The target is thioredoxin: MRELTLYNEDNFREIERHEGVAVVRFSAPWCPPCQMSEDIFNHFAEQIESDIKVGKVNVDLAPVLTTKYEIWGMPSVLMFKDGQLVQRIPGVKSAGFYQQALLELKKGQ

The starting antibody Fv, numbered sequentially along each chain, is: VH: QVQLVQSGAEVKKPGASVKVSCKASGYTSSFDIIHWVRQAPGQGLEWMGYIHPEVGITKYHQNFKDRVTMTRDTSISTAYMELSRLRSDDTAVYYCARTTTYYRPGIRYEYWGQGTTVTVSS VL: DIVMSQSPSSLSASVGDRVTITCKSSQSLLVSGSSRNFLAWYQQKPGKSPKLLIYWASTRASGVPDRFSGSGSGTDFTLTISSLQPEDFATYYCQQNNEIWTFGQGTKLEIK

Modelled complex:
């Protein structure tokens, strides 16, 4: 089982300075769609290459990040390439949706 | 604005099944969850379960889990609730409710269908 | 299962009155890691579907007049209507809504 790094304002620069691909899920423990879909995202995360950074943000513990990245609804999955936000995926999606989005991002070098 | 339009009233005999539809018009969101609630005559509101329409995940109240099936057809923005092995005490108005929560600015939207009367009588 | 208990079961009041309805939950509705409570209030008129009034215990839903207010945290919650209008005579339900929903038994508010 792949452990997902918990990001906040103290360590999010690891994503923003990463040379490569990163995938970050914004959620909250009280959020019902977040609760019902956590296993979907975890399964997706277990299936991707180990050099891709994968993590999560608790929006209640990271209000500056939540504002900076304009998170309106939860869960939301953001994909970064070389520290730049390139994909925003709002709401609950299937693991296959996330896999396809990651593939398209990697192909657009 | 979302409007939810439910299918028409049904009269059923004990032992039959009923399938109620709930069609959304207007914009829907990938954050939506659809709940089903019933209300027997003169009684309060009773939650039956939910479906997340994007991925089809369901959760049913224990009282209904052996008899209820919730499905959806995303191509026509329609959710369904089917209740089988009907009894006379299943006579009620059945509602669908569609809820969306946005963290920014912290707003919850919730829309209810008009209700579908199901009468179970011998 | 969480039990939601409302009080009173009914009351009579006149236009212009201030009324309060209380709701108690068998378990805390305060979400760990948040200041939010999974508590909502609904209004229902005869023959109509329920209408969301208050969510997160104290946030008014869109279009709900400011005479409706919610308060409380944890297990004890209150709906207040500060000056009753003719259109406010209805049945009111509290609800816990942490993923699943549980409604209180309702409070019928009648015109005196």
């Amino acid at each position: 089982m792949r452990e997902l790094t918990l990001y906040n304002e103290d360590n999010f620069r690891e994503i923003e300075r990463h040379e490569g691909v990163a995938v970050v899920r914004f959620s909250a423990p009280w959020c019902p769609p977040c609760q019902m879909s956590e296993d979907i995202f975890n399964h997706f995360a277990e299936q991707i290459e180990s050099d891709i950074k994968v993590g999560k943000v608790n929006v209640d513990l990271a209000p500056v990040l939540t504002t900076k990245y304009e998170i309106w609804g939860m869960p939301s999955v953001l994909m970064f390439k070389d520290g730049q936000l390139v994909q925003r995926i709002p709401g609950v999606k299937s693991a296959g949706f996330y896999q396809q989005a990651l593939l398209e991002l990697k192909k657009g070098q | 604005q979302v409007q939810l339009v439910q299918s028409g009233a049904e009269v059923k005999k004990p032992g039959a099944s009923v399938k109620v539809s709930c069609k959304a018009s207007g914009y829907t969101s990938s954050f939506d969850i659809i709940h089903w609630v019933r209300q027997a005559p003169g009684q309060g509101l009773e939650w039956m379960g939910y479906i997340h329409p994007e991925v089809g995940i369901t959760k049913y109240h224990q009282n209904f889990k052996d008899r209820v099936t919730m499905t959806r057809d995303t191509s026509i923005s329609t959710a369904y609730m089917e209740l089988s092995r009907l009894r006379s005490d299943d006579t009620a108005v059945y509602y669908c409710a569609r809820t969306t929560t946005y963290y920014r600015p912290g707003i919850r939207y919730e829309y209810w269908g008009q209700g579908t009367t199901v009468t179970v009588s011998s | 299962d969480i039990v939601m208990s409302q009080s009173p079961s009914s009351l009579s009041a006149s236009v212009g009155d201030r009324v309060t309805i209380t709701c108690k939950s068998s378990q805390s509705l305060l979400v760990s890691g948040s200041s939010r409570n999974f508590l909502a209030w609904y209004q229902q008129k005869p023959g109509k579907s329920p209408k969301l009034l208050i969510y997160w215990a104290s946030t008014r839903a869109s279009g709900v007049p400011d005479r409706f207010s919610g308060s409380g945290s944890g297990t004890d919650f209150t709906l207040t209507i500060s000056s009753l209008q003719p259109e406010d005579f209805a049945t009111y339900y509290c609800q816990q809504n942490n993923e699943i929903w549980t409604f209180g038994q309702g409070t019928k508010l009648e015109i005196k």

All structures and binding outcomes described here are computed predictions, and none has been measured in an assay.

## Design 1

Light-chain G33Y and W56I are together strongly disfavored by the calculation relative to the starting antibody, which remains the reference, the best design so far. Originally, light-chain W56 rests against target W30, while light-chain G33 only grazes target D60. The mutant cannot be placed reliably on the target, so its contacts are unknown. Losing an aromatic partner for target W30 and crowding a loop with tyrosine are both plausible costs.

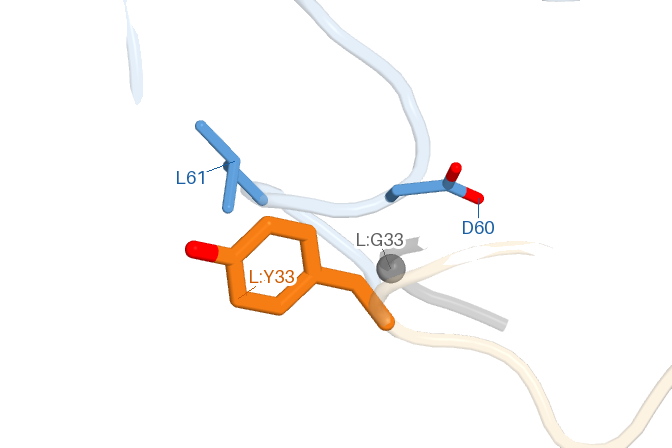
Light-chain G33Y near target D60 and L61, with the old binder overlaid on the new pose, the old side chain gray, the new one orange and target residues blue. These views use one predicted model apiece and draw its polar contacts as dashes; the text goes by what most predictions agree on, which may be fewer bonds.

## Design 2

The calculation favors heavy-chain I33F with R104I, and both mutations enter the reference. In CDR-H1, phenylalanine keeps the isoleucine's contacts with target P33 and M36 and also reaches V92, suggesting that a ring covers this nonpolar patch more fully. In CDR-H3, the arginine's hydrogen bonds to target T67 and the W72 backbone give way to marginal contact with W72 and G73. Heavy-chain E54 also loses its salt bridge to target K93. These polar interactions appear dispensable, although neither mutation can be credited alone.

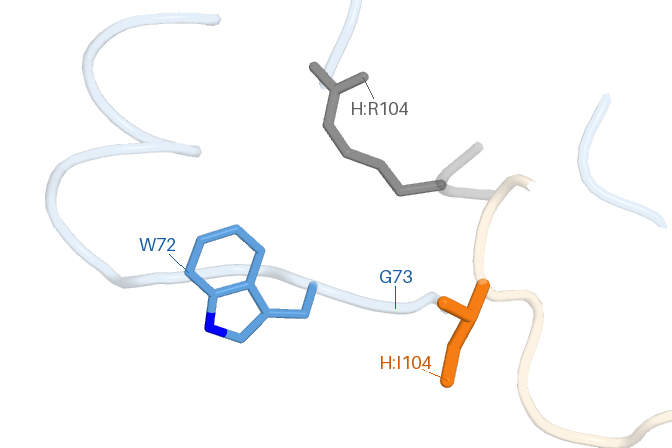
Heavy-chain R104I beside target W72 and G73, with the old binder overlaid on the new pose.

## Design 3

Light-chain R36K with E99L is disfavored, leaving the reference unchanged. The arginine lies against target W30, whereas the lysine finds no consistent partner here. In CDR-L3, leucine contacts target P32 where glutamate contacted M36. The antibody also moves, breaking the hydrogen bonds from heavy-chain T101 and Y102 to the backbone of target V92 and G73. New bonds from heavy-chain S30 apparently do not compensate.

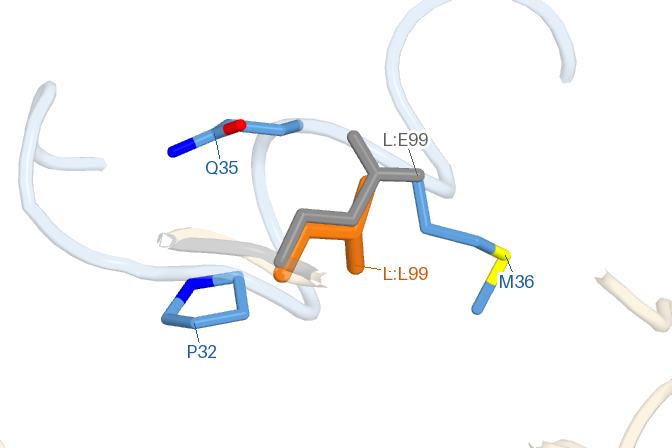
Light-chain E99L, shown as an overlay near target P32, Q35 and M36.

## Design 4

A second pairing at these positions, light-chain R36V and E99G, is strongly disfavored. Valine preserves the contact with target W30, but glycine retains little of the contact with target M36. Removing that side chain may loosen CDR-L3, and the charge lost from light-chain position 36 may also matter. The salt bridge between heavy-chain E54 and target K93 returns without rescuing the design.

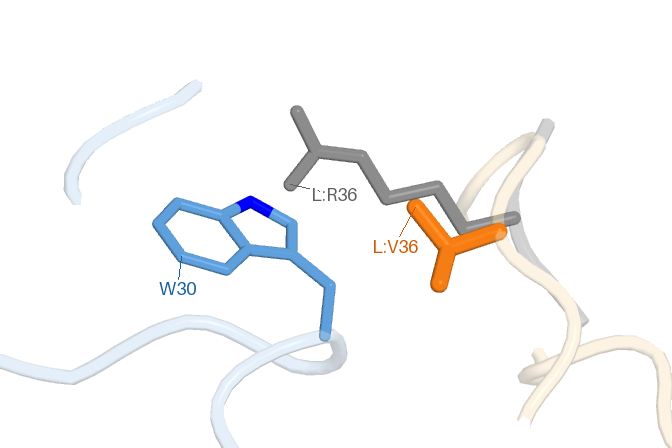
Light-chain R36V next to target W30.

## Design 5

The calculation strongly disfavors heavy-chain Y103H combined with light-chain E99D. The tyrosine sits against target W30 and P33 and forms a main-chain hydrogen bond with M74. Histidine still touches target M74 but bonds to the W72 backbone instead, while the shorter aspartate leaves target M36 and only brushes P32. As the antibody repositions, heavy-chain T101 loses its bond to target V92, so a changed alignment of CDR-H3 may contribute.

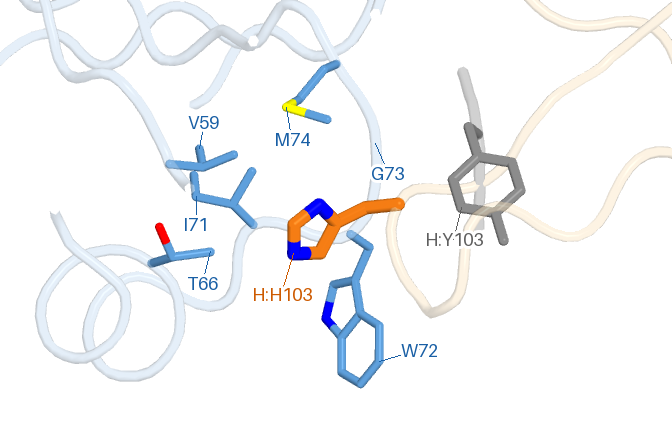
Heavy-chain Y103H, shown as an overlay among target residues including W72, G73 and M74.

## Design 6

Heavy-chain F31N and light-chain F38W are favored as a pair and carried forward. The heavy-chain phenylalanine has no persistent contact in the reference, and asparagine only skims target K93. The light-chain tryptophan keeps its predecessor's contacts with target W30 and Q35 and adds P32. A broader ring suits the nonpolar face of proline, making this the more visible explanation, though replacing an idle hydrophobic group could also help.

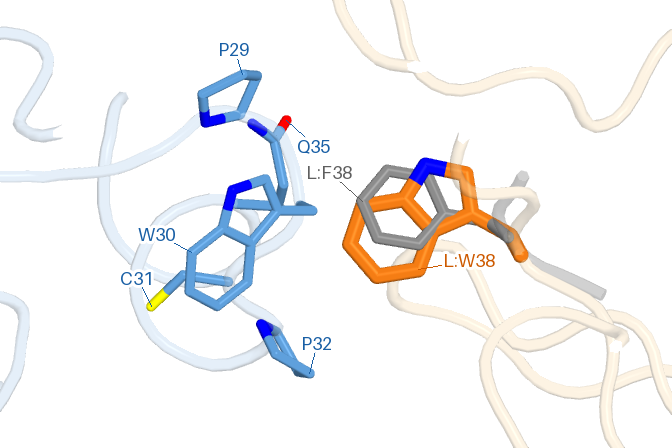
Light-chain F38W with target P29, W30, C31, P32 and Q35.

## Design 7

Against the new reference, heavy-chain T101Y with Y103L is strongly disfavored. The threonine contacts target V92 and pairs with its backbone, whereas the replacing tyrosine lies on target P32 and P33. Leucine finds a broad hydrophobic surface, including target W30, V59 and I71, but trades the backbone bond with M74 for one with W72. In the altered pose, heavy-chain Y102 also loses its bond to target G73. Extra packing seems a poor substitute for the reference's backbone pairing.

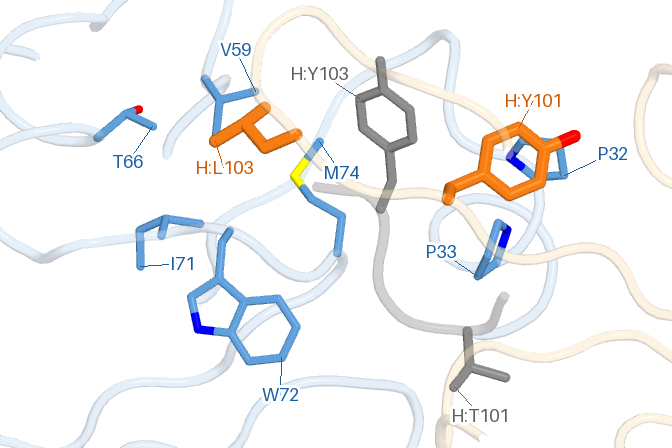
Heavy-chain Y103L and T101Y, shown as an overlay with target residues including P32, P33, W72 and M74.

## Design 8

Reverting heavy-chain position 33 through F33I, alongside light-chain S35N, is strongly disfavored. The phenylalanine spans target P33, M36 and V92, while the serine has no stable partner. No dependable complex emerges for the mutant. The result is consistent with a need for the ring, but an effect of asparagine on CDR-L1 cannot be excluded.

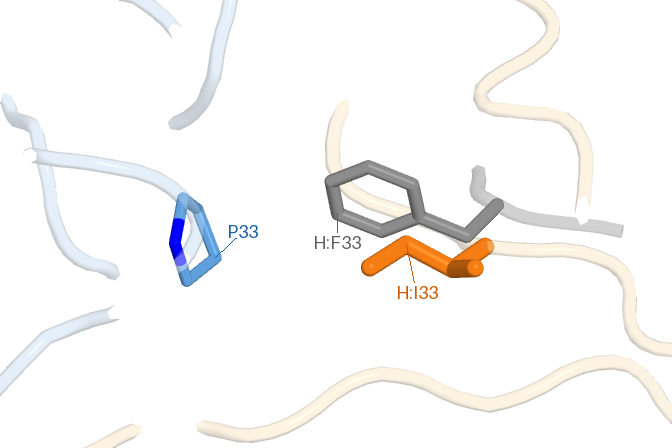
Heavy-chain F33I, shown as an overlay beside target P33.

## Design 9

Heavy-chain V55Y and T101I yield a design that the calculation strongly disfavors. In the reference, the valine touches target S94 and the threonine pairs with target V92, but the mutant's placement is too uncertain to assign contacts. Isoleucine could in principle form the same main-chain bond, so any harm from it would presumably arise from its bulk or missing hydroxyl. Tyrosine may equally be too large for its site.

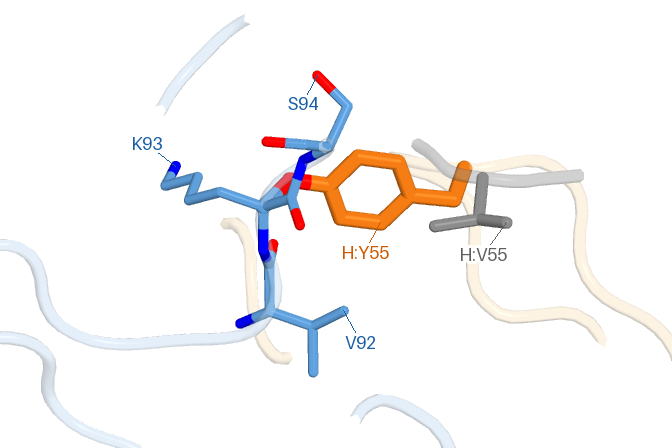
Heavy-chain V55Y, shown as an overlay near target V92, K93 and S94.

## Design 10

Heavy-chain T100V with light-chain S32L is strongly disfavored. The threonine's faint contact with target P33 disappears, and leucine, like serine, scarcely reaches target P29. These small changes do not explain so large a penalty. Both mutations remove a hydroxyl, which might matter to the shape or solvation of the loops.

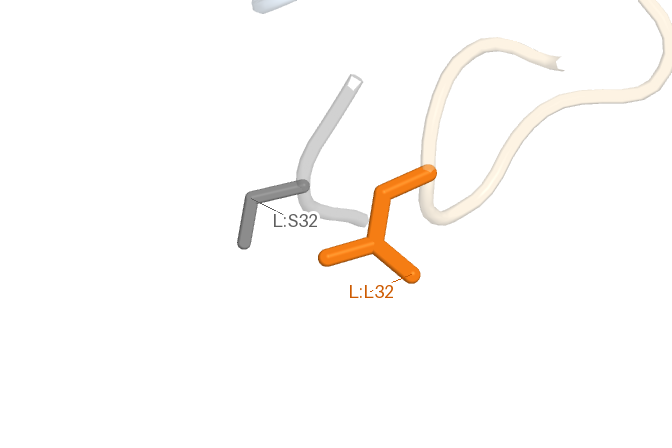
Light-chain S32L, with no target residue near enough to be drawn.

## Design 11

The calculation strongly disfavors heavy-chain Y103W paired with light-chain S32V. The tyrosine engages target W30, P33 and the M74 backbone, whereas the serine lies at the fringe near target P29. The mutant has no trustworthy pose for comparison. Tryptophan may fit the tyrosine's site poorly despite being aromatic, though the serine is again replaced and could share responsibility.

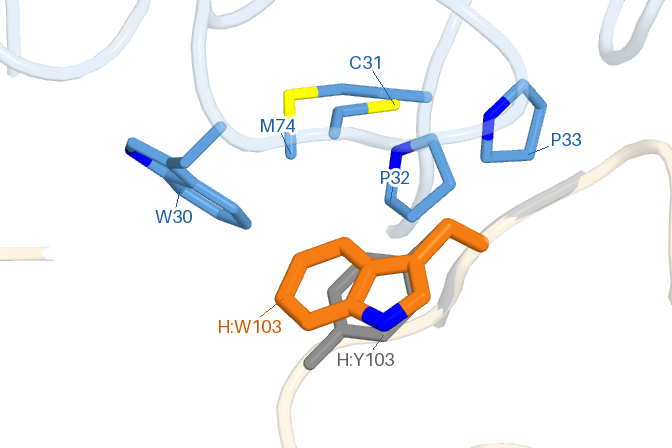
Heavy-chain Y103W with target W30, C31, P32, P33 and M74.

## Design 12

Combining heavy-chain T100I with light-chain N98T is disfavored. Isoleucine loses the slight contact with target P33, and the light-chain residue exchanges a glancing contact with target Q35 for one with P32. The larger changes occur elsewhere: the antibody settles differently, heavy-chain F33 leaves target V92, and heavy-chain T101 loses its backbone bond there. Peripheral residues may therefore help position the central ones.

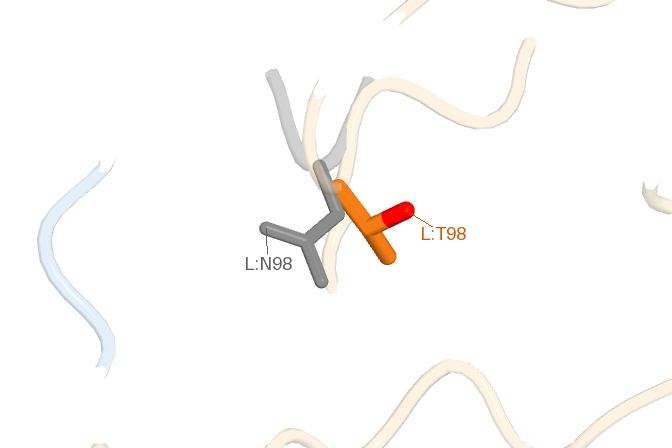
Light-chain N98T, shown as an overlay with no target residue in drawing range.

## Design 13

Heavy-chain T101V and light-chain S32T are strongly disfavored by the calculation. Valine is nearly the shape of threonine, yet it keeps neither the packing nor the backbone bond with target V92. The light-chain residue merely drifts from the edge of target P29 to that of W30. In the rearranged complex, heavy-chain Y102 also loses its bond to target G73. The hydroxyl of heavy-chain T101 may support the CDR-H3 conformation, although this pair does not isolate it.

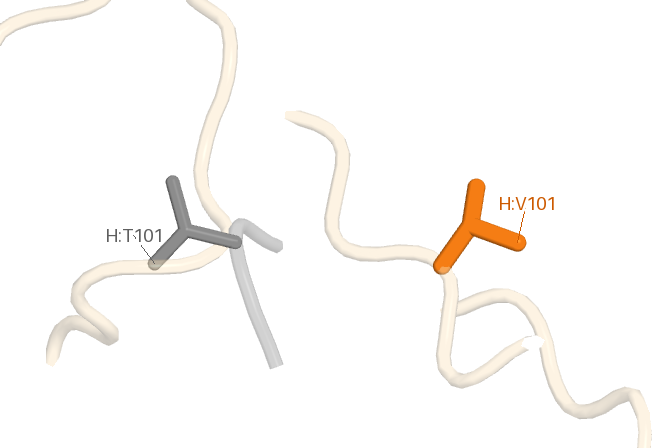
Heavy-chain T101V, shown as an overlay with no target residue close enough to appear.

## Design 14

With heavy-chain Y102F and light-chain R36N, the design is strongly disfavored. Phenylalanine retains contact with target G73, M74, P90 and G91 and adds W72, but lacks the hydroxyl needed to bond to the G73 backbone. Asparagine, like arginine, touches target W30. Since packing largely survives, the missing hydrogen bond is a likely cost, possibly compounded by loss of the long cationic side chain.

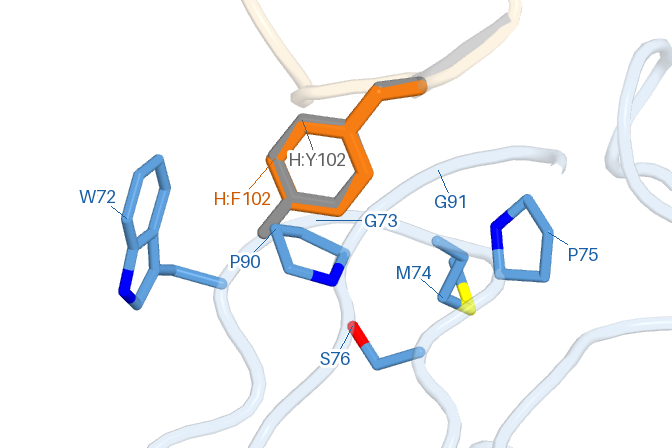
Heavy-chain Y102F among target residues including G73, M74, P90 and G91.

## Design 15

The calculation strongly disfavors heavy-chain Y103R together with light-chain E99D. Arginine lies against target W72, giving up the tyrosine's contacts with W30 and P33 and its backbone bond with M74. Aspartate fails to maintain the glutamate's contact with target M36, and heavy-chain T101 again loses its bond to target V92. A flexible, charged side chain probably matches the tyrosine's nonpolar surroundings poorly, though aspartate may add its own penalty.

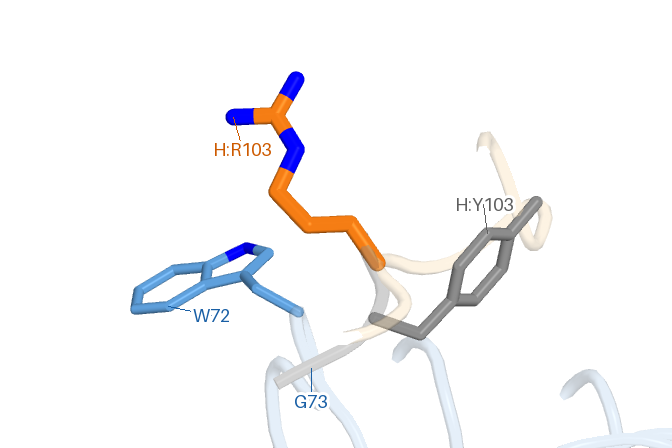
Heavy-chain Y103R, shown as an overlay beside target W72 and G73.

## Design 16

Light-chain G33D with R36K is favored and replaces design 6 as the reference. Aspartate, like glycine, only brushes target P29, and lysine lies against target W30 as arginine does, so the contacts offer no clear explanation. Either cation could interact well with an indole ring. R36K also appears in the disfavored design 3, which suggests that the earlier result reflects light-chain E99L or the different background.

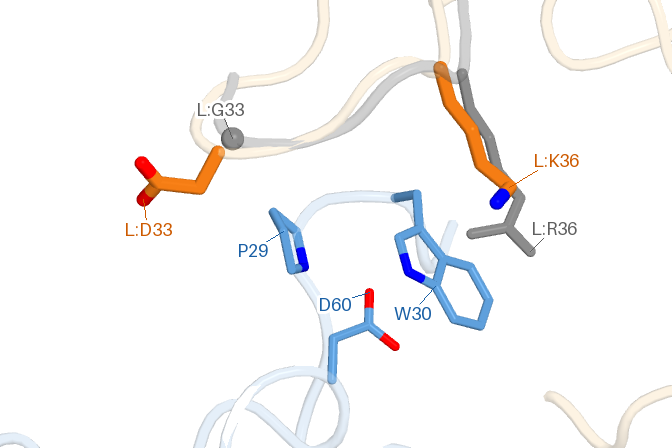
Light-chain R36K and G33D near target P29, W30 and D60.

## Design 17

Heavy-chain H52G with light-chain K36I is disfavored, and neither is retained. Glycine removes the histidine's contact with target I40, which heavy-chain I57 takes up. Isoleucine still touches target W30, but without a positive charge. Heavy-chain F33 also loses target P33, and light-chain V31 loses target W30, hinting at a looser fit across both chains.

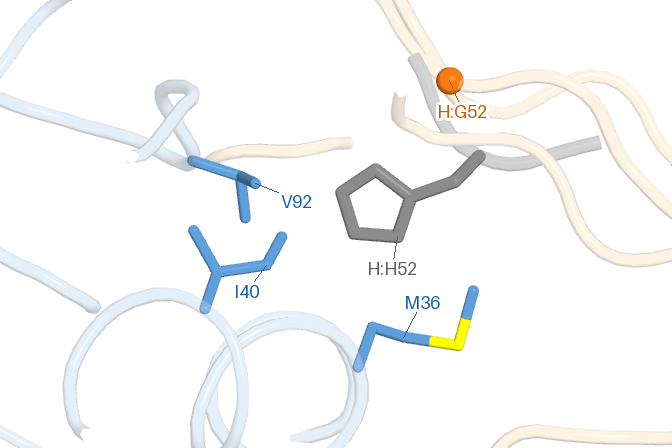
Heavy-chain H52G with target M36, I40 and V92.

## What the predictions favor

Design 16 is the best overall, strongly favored over the starting antibody and with a confidently predicted interface. It carries heavy-chain F31N, I33F and R104I and light-chain G33D, R36K and F38W.

Its sequence is: VH: QVQLVQSGAEVKKPGASVKVSCKASGYTSSNDFIHWVRQAPGQGLEWMGYIHPEVGITKYHQNFKDRVTMTRDTSISTAYMELSRLRSDDTAVYYCARTTTYYIPGIRYEYWGQGTTVTVSS VL: DIVMSQSPSSLSASVGDRVTITCKSSQSLLVSDSSKNWLAWYQQKPGKSPKLLIYWASTRASGVPDRFSGSGSGTDFTLTISSLQPEDFATYYCQQNNEIWTFGQGTKLEIK

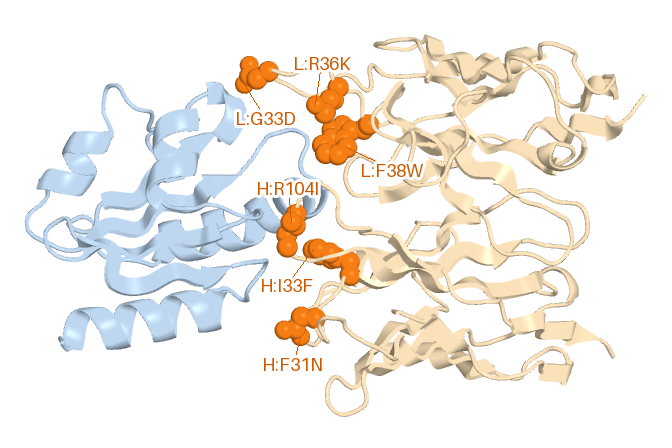
The final complex, with the target pale blue, the binder pale orange and side chains that differ from the start as orange spheres.

The predictions favor a binder that hydrogen-bonds to thioredoxin's exposed backbone through CDR-H3. Heavy-chain T101 and Y103 pair their main chains with target V92 and M74, while heavy-chain Y102 directs its hydroxyl to target G73. The preferred pattern is a small hydroxyl-bearing residue followed by two tyrosines. Every design altering it is strongly disfavored, although each carries two mutations.

Around this core, the calculation favors large aromatic side chains on nonpolar surfaces. Heavy-chain F33 covers target P33, M36 and V92, with heavy-chain Y50 and H52 alongside on target M36 and I40. Target W30 is enclosed by heavy-chain Y103 and light-chain V31, K36, W38 and W56, and every favored design keeps a long cationic residue at light-chain position 36. Light-chain N98 adds a hydrogen bond to target Q35.

The predictions argue against shrinking these rings, trading the backbone bonds for extra packing, or assuming that peripheral residues such as heavy-chain T100 and light-chain S32 can freely become hydrophobic. All designs replacing light-chain E99 are also disfavored, whereas a salt bridge to target K93 appears unnecessary for predicted binding.